The target was a helix-turn-helix transcriptional regulator from Pseudonocardiaceae.

Target sequence: MRQDPPVRSYAVTHPAGTIVPPQPPGWHQVLLTTTGAMTLELPDGSWFVPPGAAVEVPAGVPHRVRAVATVRLRTLYLRGARPGPARVVRVVPLLRELLLAAVARAPLYPDDDRAAAALLDLTERELAAATTMTPLLLTLPTDPAARRVAERILAAPGDPAGVDALCRGCGAGRRTVERRFREGTGLGVAAWRRRARLVAALAELADGRPLAGVAHAAGYATPSAFGAMVKAELGSSPGALVRAP

Starting minibinder sequence: SILDKLLKAYKQGEKLFSAFTKAINESDDEEEKERLIKIMWEFHDSSEEEIEEKIEKILNSEDKDVLEKVAKVIK

Predicted starting complex, target first:
């Protein structure tokens, strides 16, 4: 049968720096990273996705996946719309094994295969019950002046320039930029830059850069200070966040 | 030949799709990227029995140039 299956998969390893080609439209996708790390770039900002986490992206949501370390992707594609926004989900052992089994056995034809129907039903039930995680989020501000400042930060996150310097030439004064940043992102410019530096630092570490150099580029005097900040913000050490589970 | 090279890469697991991904990432032309992405997913959706005919069809079409790029990326 060469019909389009309702469930497909993708199992490819991508080297660091790869922009993963987008899938054809009409598919809800569940991306599991078994090793490595990636970013999910959404219209509103970017999410850092560590190994062992999964991301749900509904059909029709624009996004770009970038490997920030060599990443082993296991993606399940479900035809048709599913409710809810894009989200990062905690992957407990049962869900992990269901996703891996579905990916390994795809394409799935649940109307013609009772085992496939059972596997898909359990997988979707576990996904629906899965805890949504708060990702490491860089929300882009929507205001044009604030967005220009955010883009300057992203172009060179380690630049030591002060906030006043970052705001020059953006089309608004610093107070306006700070307000628009808080309104659009929940963070002031300095706090947002610290998070952008954290995201860039984790990407470099996942790409194999030494911890000391990564910590220094992120503005920390010592690897211990950087590690403490990462653990405080994300609940895990930098090494743990970028290693395979 | 280009056909033989692409078929060999297809049969070697992820090699063909890694080559497509590299060609897409190296392209500065958005229309070329779209052509590459479309063809990559057509090949991904193809069976081993179908793939040779699909490669030949594209090699005899105006999209031959993008398959030449993919072949150059394959070692």
């Amino acid at each position: 049968m060469r019909q389009d299956p309702p469930v497909r998969s993708y199992a490819v390893t991508h080297p660091a720096g790869t922009i993963v080609p987008p899938q054809p439209p009409g598919w809800h996708q569940v991306l599991l990273t078994t090793t490595g790390a990636m970013t999910l770039e959404l219209p509103d900002g970017s999410w850092f996705v560590p190994p062992g986490a999964a991301v749900e992206v509904p059909a029709g949501v624009p996004h770009r996946v970038r490997a920030v370390a060599t990443v082993r992707l296991r993606t399940l594609y479900l035809r048709g719309a599913r409710p809810g926004p894009a989200r990062v989900v905690r992957v407990v052992p049962l869900l992990r094994e269901l996703l891996l089994a579905a990916v390994a056995r795809a394409p799935l034809y649940p109307d013609d295969d009772r085992a496939a129907a059972a596997l898909l039903d359990l997988t979707e039930r576990e996904l629906a019950a899965a805890t949504t995680m708060t990702p490491l989020l860089l929300t882009l501000p929507t205001d044009p002046a604030a967005r220009r400042v955010a883009e300057r930060i992203l172009a060179a996150p380690g630049d030591p320039a002060g906030v006043d310097a970052l705001c020059r030439g953006c089309g608004a004064g610093r107070r306006t930029v700070e307000r628009r940043f808080r309104e659009g992102t929940g963070l002031g410019v300095a706090a947002w830059r610290r998070r952008a530096r954290l995201v860039a630092a984790l990407a470099e570490l996942a790409d194999g850069r030494p911890l000391a150099g990564v910590a220094h580029a992120a503005g920390y005097a010592t690897p211990s200070a950087f590690g403490a900040m990462v653990k405080a913000e994300l609940g895990s050490s930098p090494g743990a966040l970028v290693r395979a589970p | 030949s280009i056909l033989d090279k692409l078929l060999k890469a297809y049969k070697q697991g992820e090699k063909l799709f890694s080559a497509f991904t590299k060609a897409i990432n190296e392209s500065d032309d958005e229309e070329e990227k779209e052509r590459l992405i479309k063809i990559m997913w057509e090949f991904h959706d193809s069976s081993e029995e179908e793939i040779e005919e699909k490669i030949e069809k594209i090699l005899n079409s105006e999209d031959k140039d993008v398959l030449e790029k993919v072949a150059k990326v394959i070692k």

All structures and binding outcomes described here were predicted by computation, not measured.

## Candidate 1: position 25

The first swap was N to W at position 25, in the binder's second helix. In simulations of the complex, the variant was predicted to bind far less favorably than the parent sequence (the best design so far, here the starting one). Binder N25 had rested against target I19 and hydrogen-bonded to its backbone, whereas the tryptophan variant could not be placed reliably on the target. A small amide suits an exposed backbone, and the bulky indole probably could not take its place. N25 stayed.

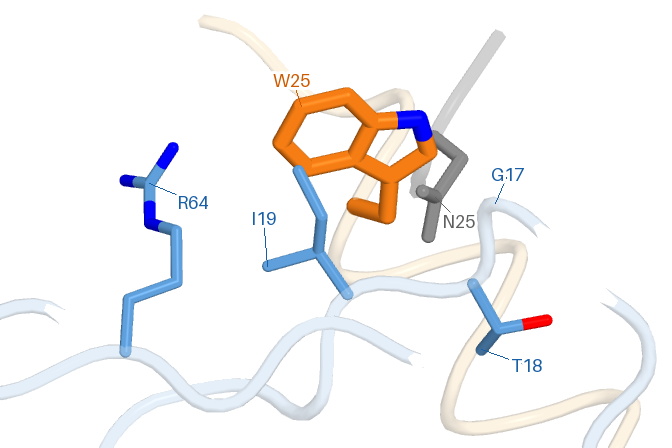
N to W at binder position 25, with the old side chain in gray, the new one in orange, and target G17, T18, I19 and R64 in blue. In every panel, a dashed line is a polar contact in that particular model; a bond that most other predictions lack is treated as absent in the text.

## Candidate 2: position 50

Against the parent sequence, E to P at position 50, in the fourth helix, likely tied on predicted binding. Neither residue held a lasting contact with the target. Elsewhere, binder H44 came to touch target Y10 and binder S46 met target P5, but these additions brought no clear benefit, and the swap was not kept.

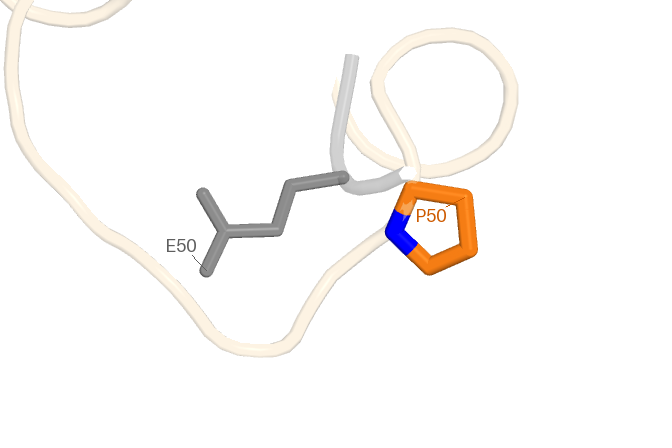
E to P at binder position 50, with the old binder overlaid on the new pose and no target residue near enough to draw.

## Candidate 3: position 56

Swapping E to K at position 56, also in the fourth helix, was predicted to make little or no difference to binding. The charge was reversed, but neither side chain engaged the target consistently, which may explain the indifference. The parent sequence was retained.

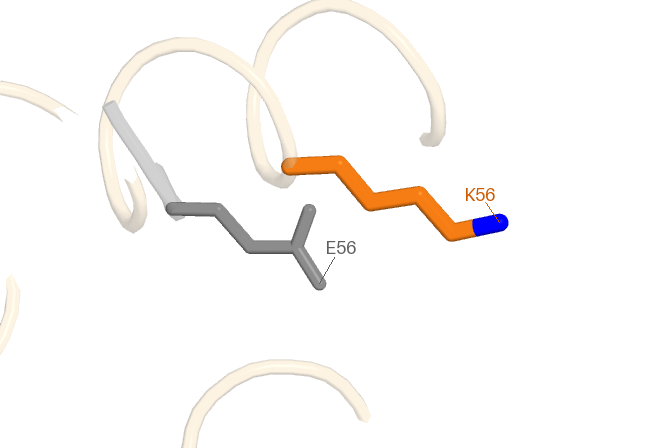
E to K at binder position 56, with no target residue near enough to draw.

## Candidate 4: position 50

With E to D at position 50, predicted affinity was about the same. Aspartate kept the negative charge on a shorter side chain and, like glutamate and proline, found no regular partner on the target. The position appeared tolerant, and E50 was left in place.

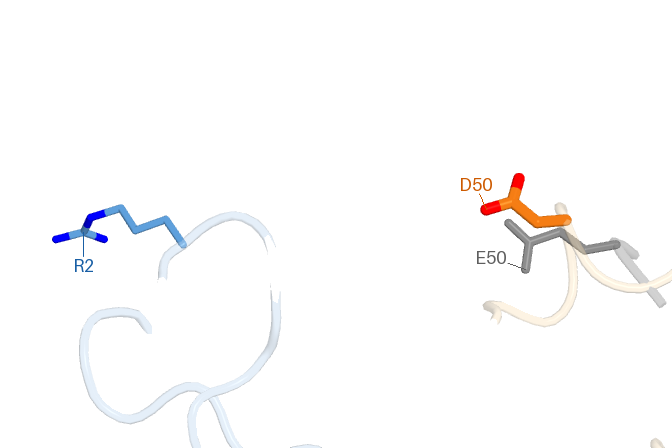
E to D at binder position 50, shown with target R2.

## Candidate 5: position 14

After E to L at position 14, in the second helix, binding was predicted to be reduced. Binder E14 had lain against V12 on a target strand and hydrogen-bonded to the backbone of neighboring T13. With leucine, the binder's placement became uncertain. A leucine side chain can cover a valine but cannot form hydrogen bonds, so the polar link probably mattered. The swap was discarded.

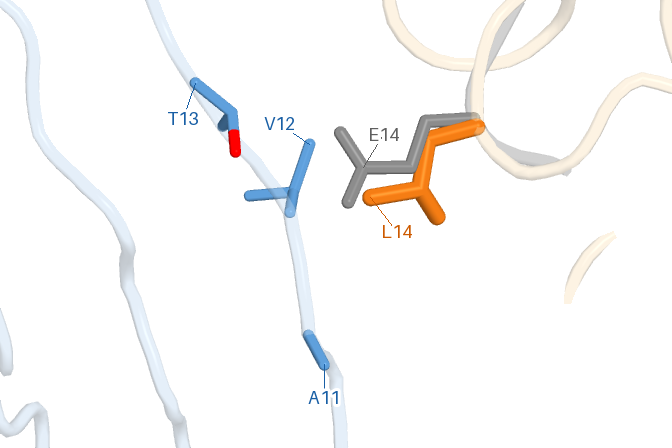
E to L at binder position 14, shown with target A11, V12 and T13.

## Candidate 6: position 45

This candidate carried D to N at position 45, in the loop after the third helix. In simulations, it was predicted to bind far more favorably than the parent sequence. Binder D45 had leaned on target R8 and formed a salt bridge with it. The neutral N45 instead hydrogen-bonded to the backbone and side chain of target S9 and settled against A106 and P107 in a target loop.

Nearby binder residues adjusted too. M40 gained contact with target Y10, while W41 gave up Y10 and a hydrogen bond to the backbone of target P22. W41 now lay against target R8 and hydrogen-bonded to it through its own backbone. Asparagine is about the size of aspartate but can donate hydrogen bonds as well as accept them, which plausibly supported this arrangement and outweighed the lost salt bridge. The candidate became the parent sequence.

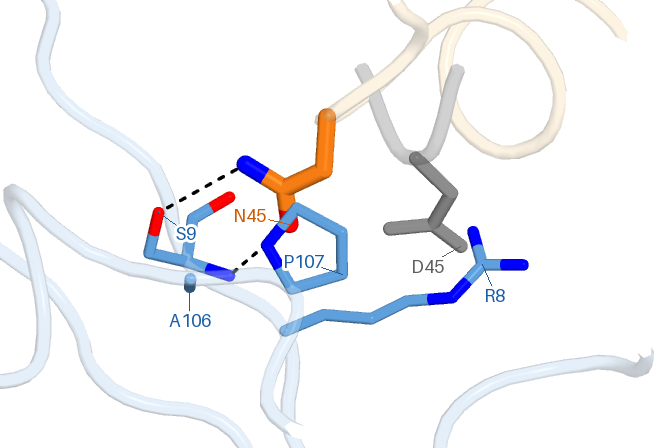
D to N at binder position 45, with the old binder overlaid on the new pose, shown with target R8, S9, A106 and P107.

## Candidate 7: position 41

Against the new parent sequence, W to D at position 41, in the third helix, lost on predicted binding by a wide margin. Binder W41 had spread across target R8, Q23, P24, W27 and Y77. Aspartate made a salt bridge with R8 but otherwise reached only P24. Binder H44 picked up contacts with target R8 and Y77, while binder N45 lost its hold on target A106 and the S9 side chain. A charge pair apparently could not replace the broad indole surface, and W41 stayed.

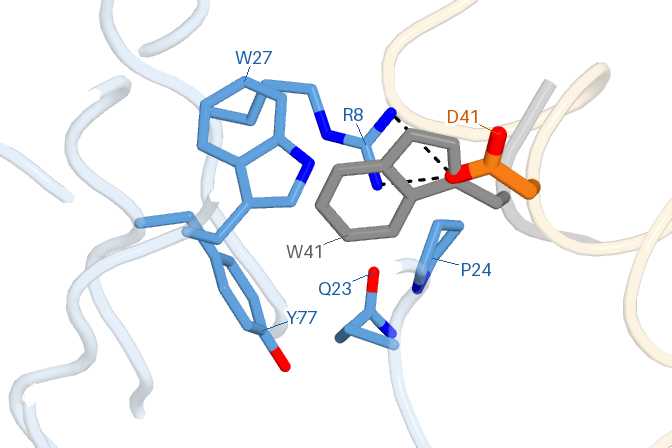
W to D at binder position 41, shown with target R8, Q23, P24, W27 and Y77.

## Candidate 8: position 41

Swapping W to Q at position 41 was predicted to impair binding severely. Glutamine touched target Q23 and P24 and hydrogen-bonded to the backbone of P22, but did not engage R8, W27 or Y77. The binder shifted, and its E14 came away from target V12 and T13. New contacts from binder F17 and H44 to target Y10, and from binder N25 to target T18, did not compensate. Since both a charged and a neutral replacement fared badly, the site seemed to need a large aromatic ring. The swap was dropped.

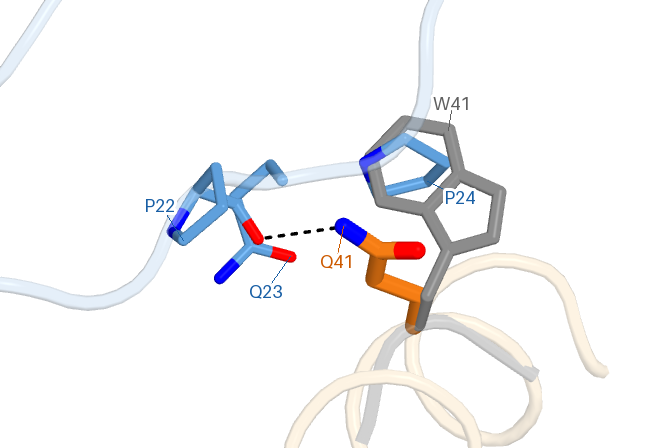
W to Q at binder position 41, with the old binder overlaid on the new pose, shown with target P22, Q23 and P24.

## Candidate 9: position 37

With I to V at position 37, in the third helix, modelled affinity was roughly maintained. Valine, one carbon smaller, sat against target P22 as isoleucine had, suggesting that the extra carbon contributed little. The parent sequence kept I37.

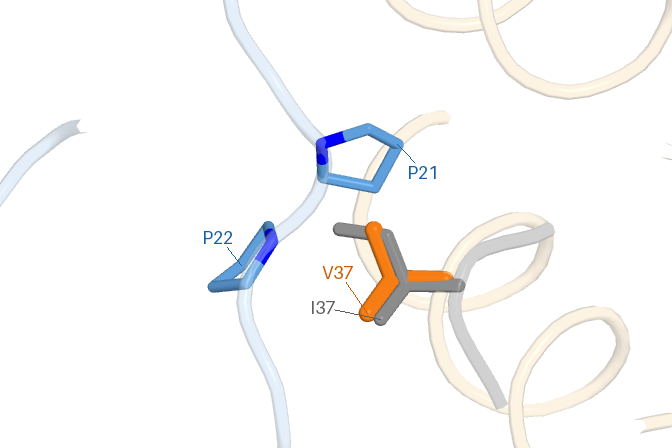
I to V at binder position 37, shown with target P21 and P22.

## Candidate 10: position 21

After T to Y at position 21, in the second helix, computed binding was reduced. Binder T21 had fitted against target H14 and P21. Tyrosine kept those partners, reached target Y10 and V12, and hydrogen-bonded to target Q23. However, the binder moved: its N25 no longer rested on target I19, its M40 left target P21, and its W41 lost the backbone hydrogen bond to target R8. The larger ring seemed to gain local contacts at the expense of the overall fit, and T21 was retained.

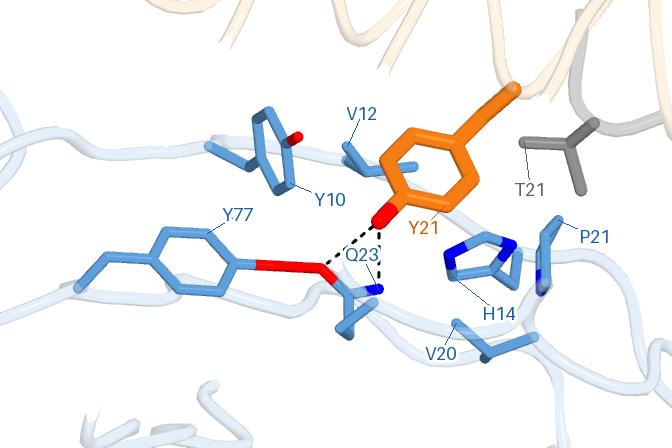
T to Y at binder position 21, shown with target Y10, V12, H14, V20, P21, Q23 and Y77.

## Candidate 11: position 54

In simulations, the variant with K to R at position 54, in the fourth helix, was predicted to bind less favorably than the parent sequence. Neither basic residue stayed in contact with the target. Elsewhere, binder H44 and N45 gained interactions with target R8, but binder W41 lost its backbone hydrogen bond to it. Packing was also lost between binder E14 and target T13, and between binder M40 and target Y10. The contacts did not explain how so mild a swap produced these changes. K54 stayed.

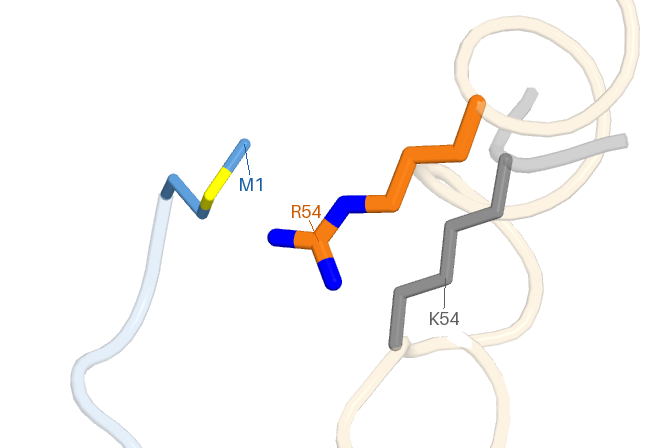
K to R at binder position 54, shown with target M1.

## Candidate 12: position 42

Against the parent sequence, E to D at position 42, in the third helix, likely tied on computed binding. Both acidic side chains only grazed target R8, so shortening the residue probably had little to disturb. The swap was not carried forward.

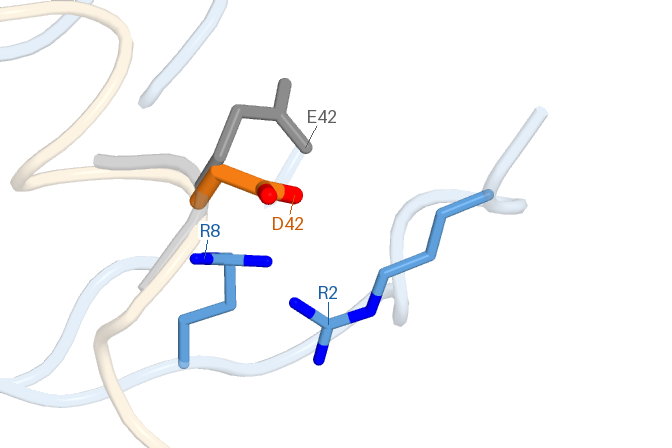
E to D at binder position 42, shown with target R2 and R8.

## Candidate 13: position 44

Swapping H to Q at position 44, in the loop beside binder N45, was predicted to improve binding. Histidine had rested against target Y10. Glutamine preserved that contact and added a hydrogen bond from its own backbone to target R8, while binder T21 gained a hydrogen bond to Y10. Because these new bonds did not use the glutamine side chain, its contribution may have been indirect, with a more flexible residue letting the loop and the target tyrosine settle. This candidate, carrying Q44 and N45, became the parent sequence.

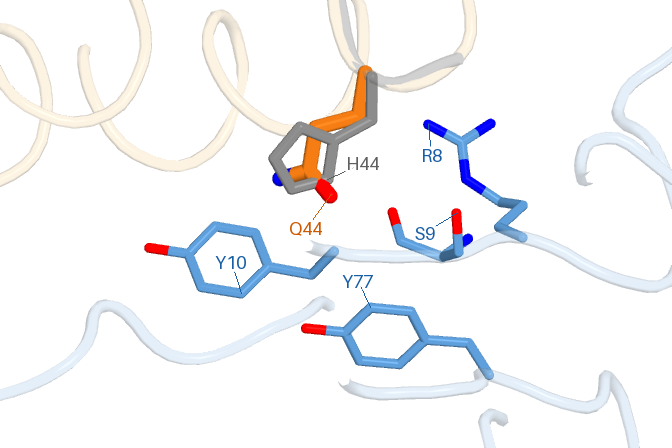
H to Q at binder position 44, shown with target R8, S9, Y10 and Y77.

## Candidate 14: position 37

With I to A at position 37, predicted affinity held about level. Even alanine still touched target P22, although the hydrogen bond between binder T21 and target Y10 disappeared. As with valine, a smaller nonpolar side chain seemed sufficient here. The parent sequence was unchanged.

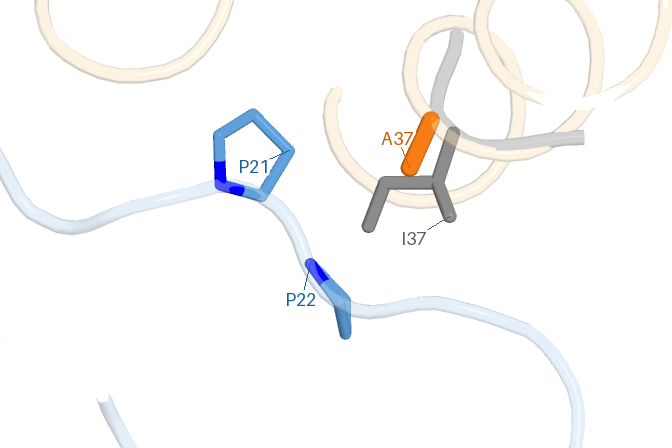
I to A at binder position 37, shown with target P21 and P22.

## Candidate 15: position 45

After N to D at position 45, which restored the starting residue alongside Q44, binding was predicted to weaken. Aspartate kept asparagine's contacts with target R8, A106 and P107 and its hydrogen bond to the S9 backbone, and it added a salt bridge with R8. It lost the bond to the S9 side chain, however, and binder T21 lost its bond to target Y10. The result agreed with candidate 6 and suggested that the amide's hydrogen bonding was worth more than charge pairing. N45 stayed.

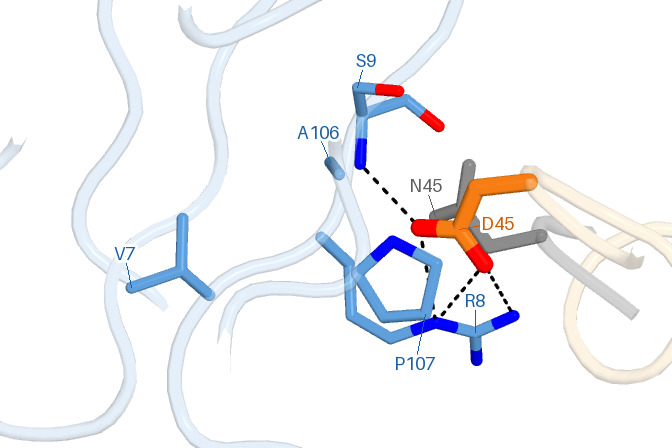
N to D at binder position 45, shown with target V7, R8, S9, A106 and P107.

## Candidate 16: position 44

In simulations, the variant with Q to V at position 44 was predicted to bind far less favorably than the parent sequence. Valine touched target R8 but had neither glutamine's backbone hydrogen bond to it nor its contact with target Y10. Binder M40 lost Y10 as well. Short and branched near the backbone, valine probably lacked the reach of histidine or glutamine and may have constrained the loop. Q44 was kept.

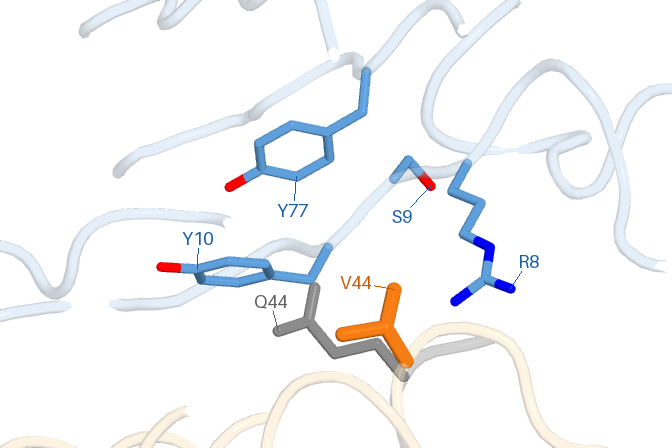
Q to V at binder position 44, shown with target R8, S9, Y10 and Y77.

## The resulting design

The best design was candidate 13, which combined D to N at position 45 with H to Q at position 44. It was predicted to bind far better than the starting sequence, with a confidently modelled interface.

Final sequence: SILDKLLKAYKQGEKLFSAFTKAINESDDEEEKERLIKIMWEFQNSSEEEIEEKIEKILNSEDKDVLEKVAKVIK

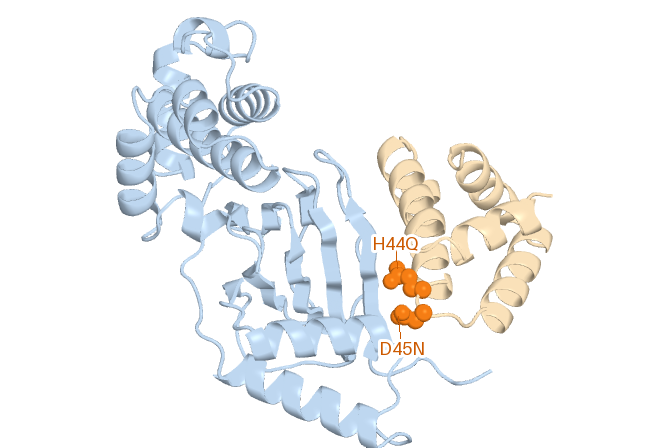
The whole final complex, with the target in pale blue, the binder in pale orange and the side chains that differ from the start as orange spheres.

## What the predictions favored

The predictions favored a large aromatic residue at binder position 41, where tryptophan covered target R8, Q23, P24, W27 and Y77. In the adjoining binder loop they favored neutral amides: Q44 to reach target Y10, and N45 to hydrogen-bond with target S9 beside A106 and P107. On the second helix, they favored polar E14 at target T13, compact T21 against target H14 and P21, and the small amide of N25 at the backbone of target I19.

Nonpolar binder residues I24, M40 and I37 covered target P21 and P22. Of these, only position 37 was varied, and it tolerated smaller side chains. Swaps at binder positions 42, 50 and 56 mattered little, although position 54 showed that a residue without a direct contact was not always safe to change.

The predictions argued against bulky rings at binder positions 21 and 25, leucine at 14, smaller polar residues at 41 and valine at 44. They also disfavored aspartate at 41 or 45, where a salt bridge with target R8 came at the cost of packing or hydrogen bonds.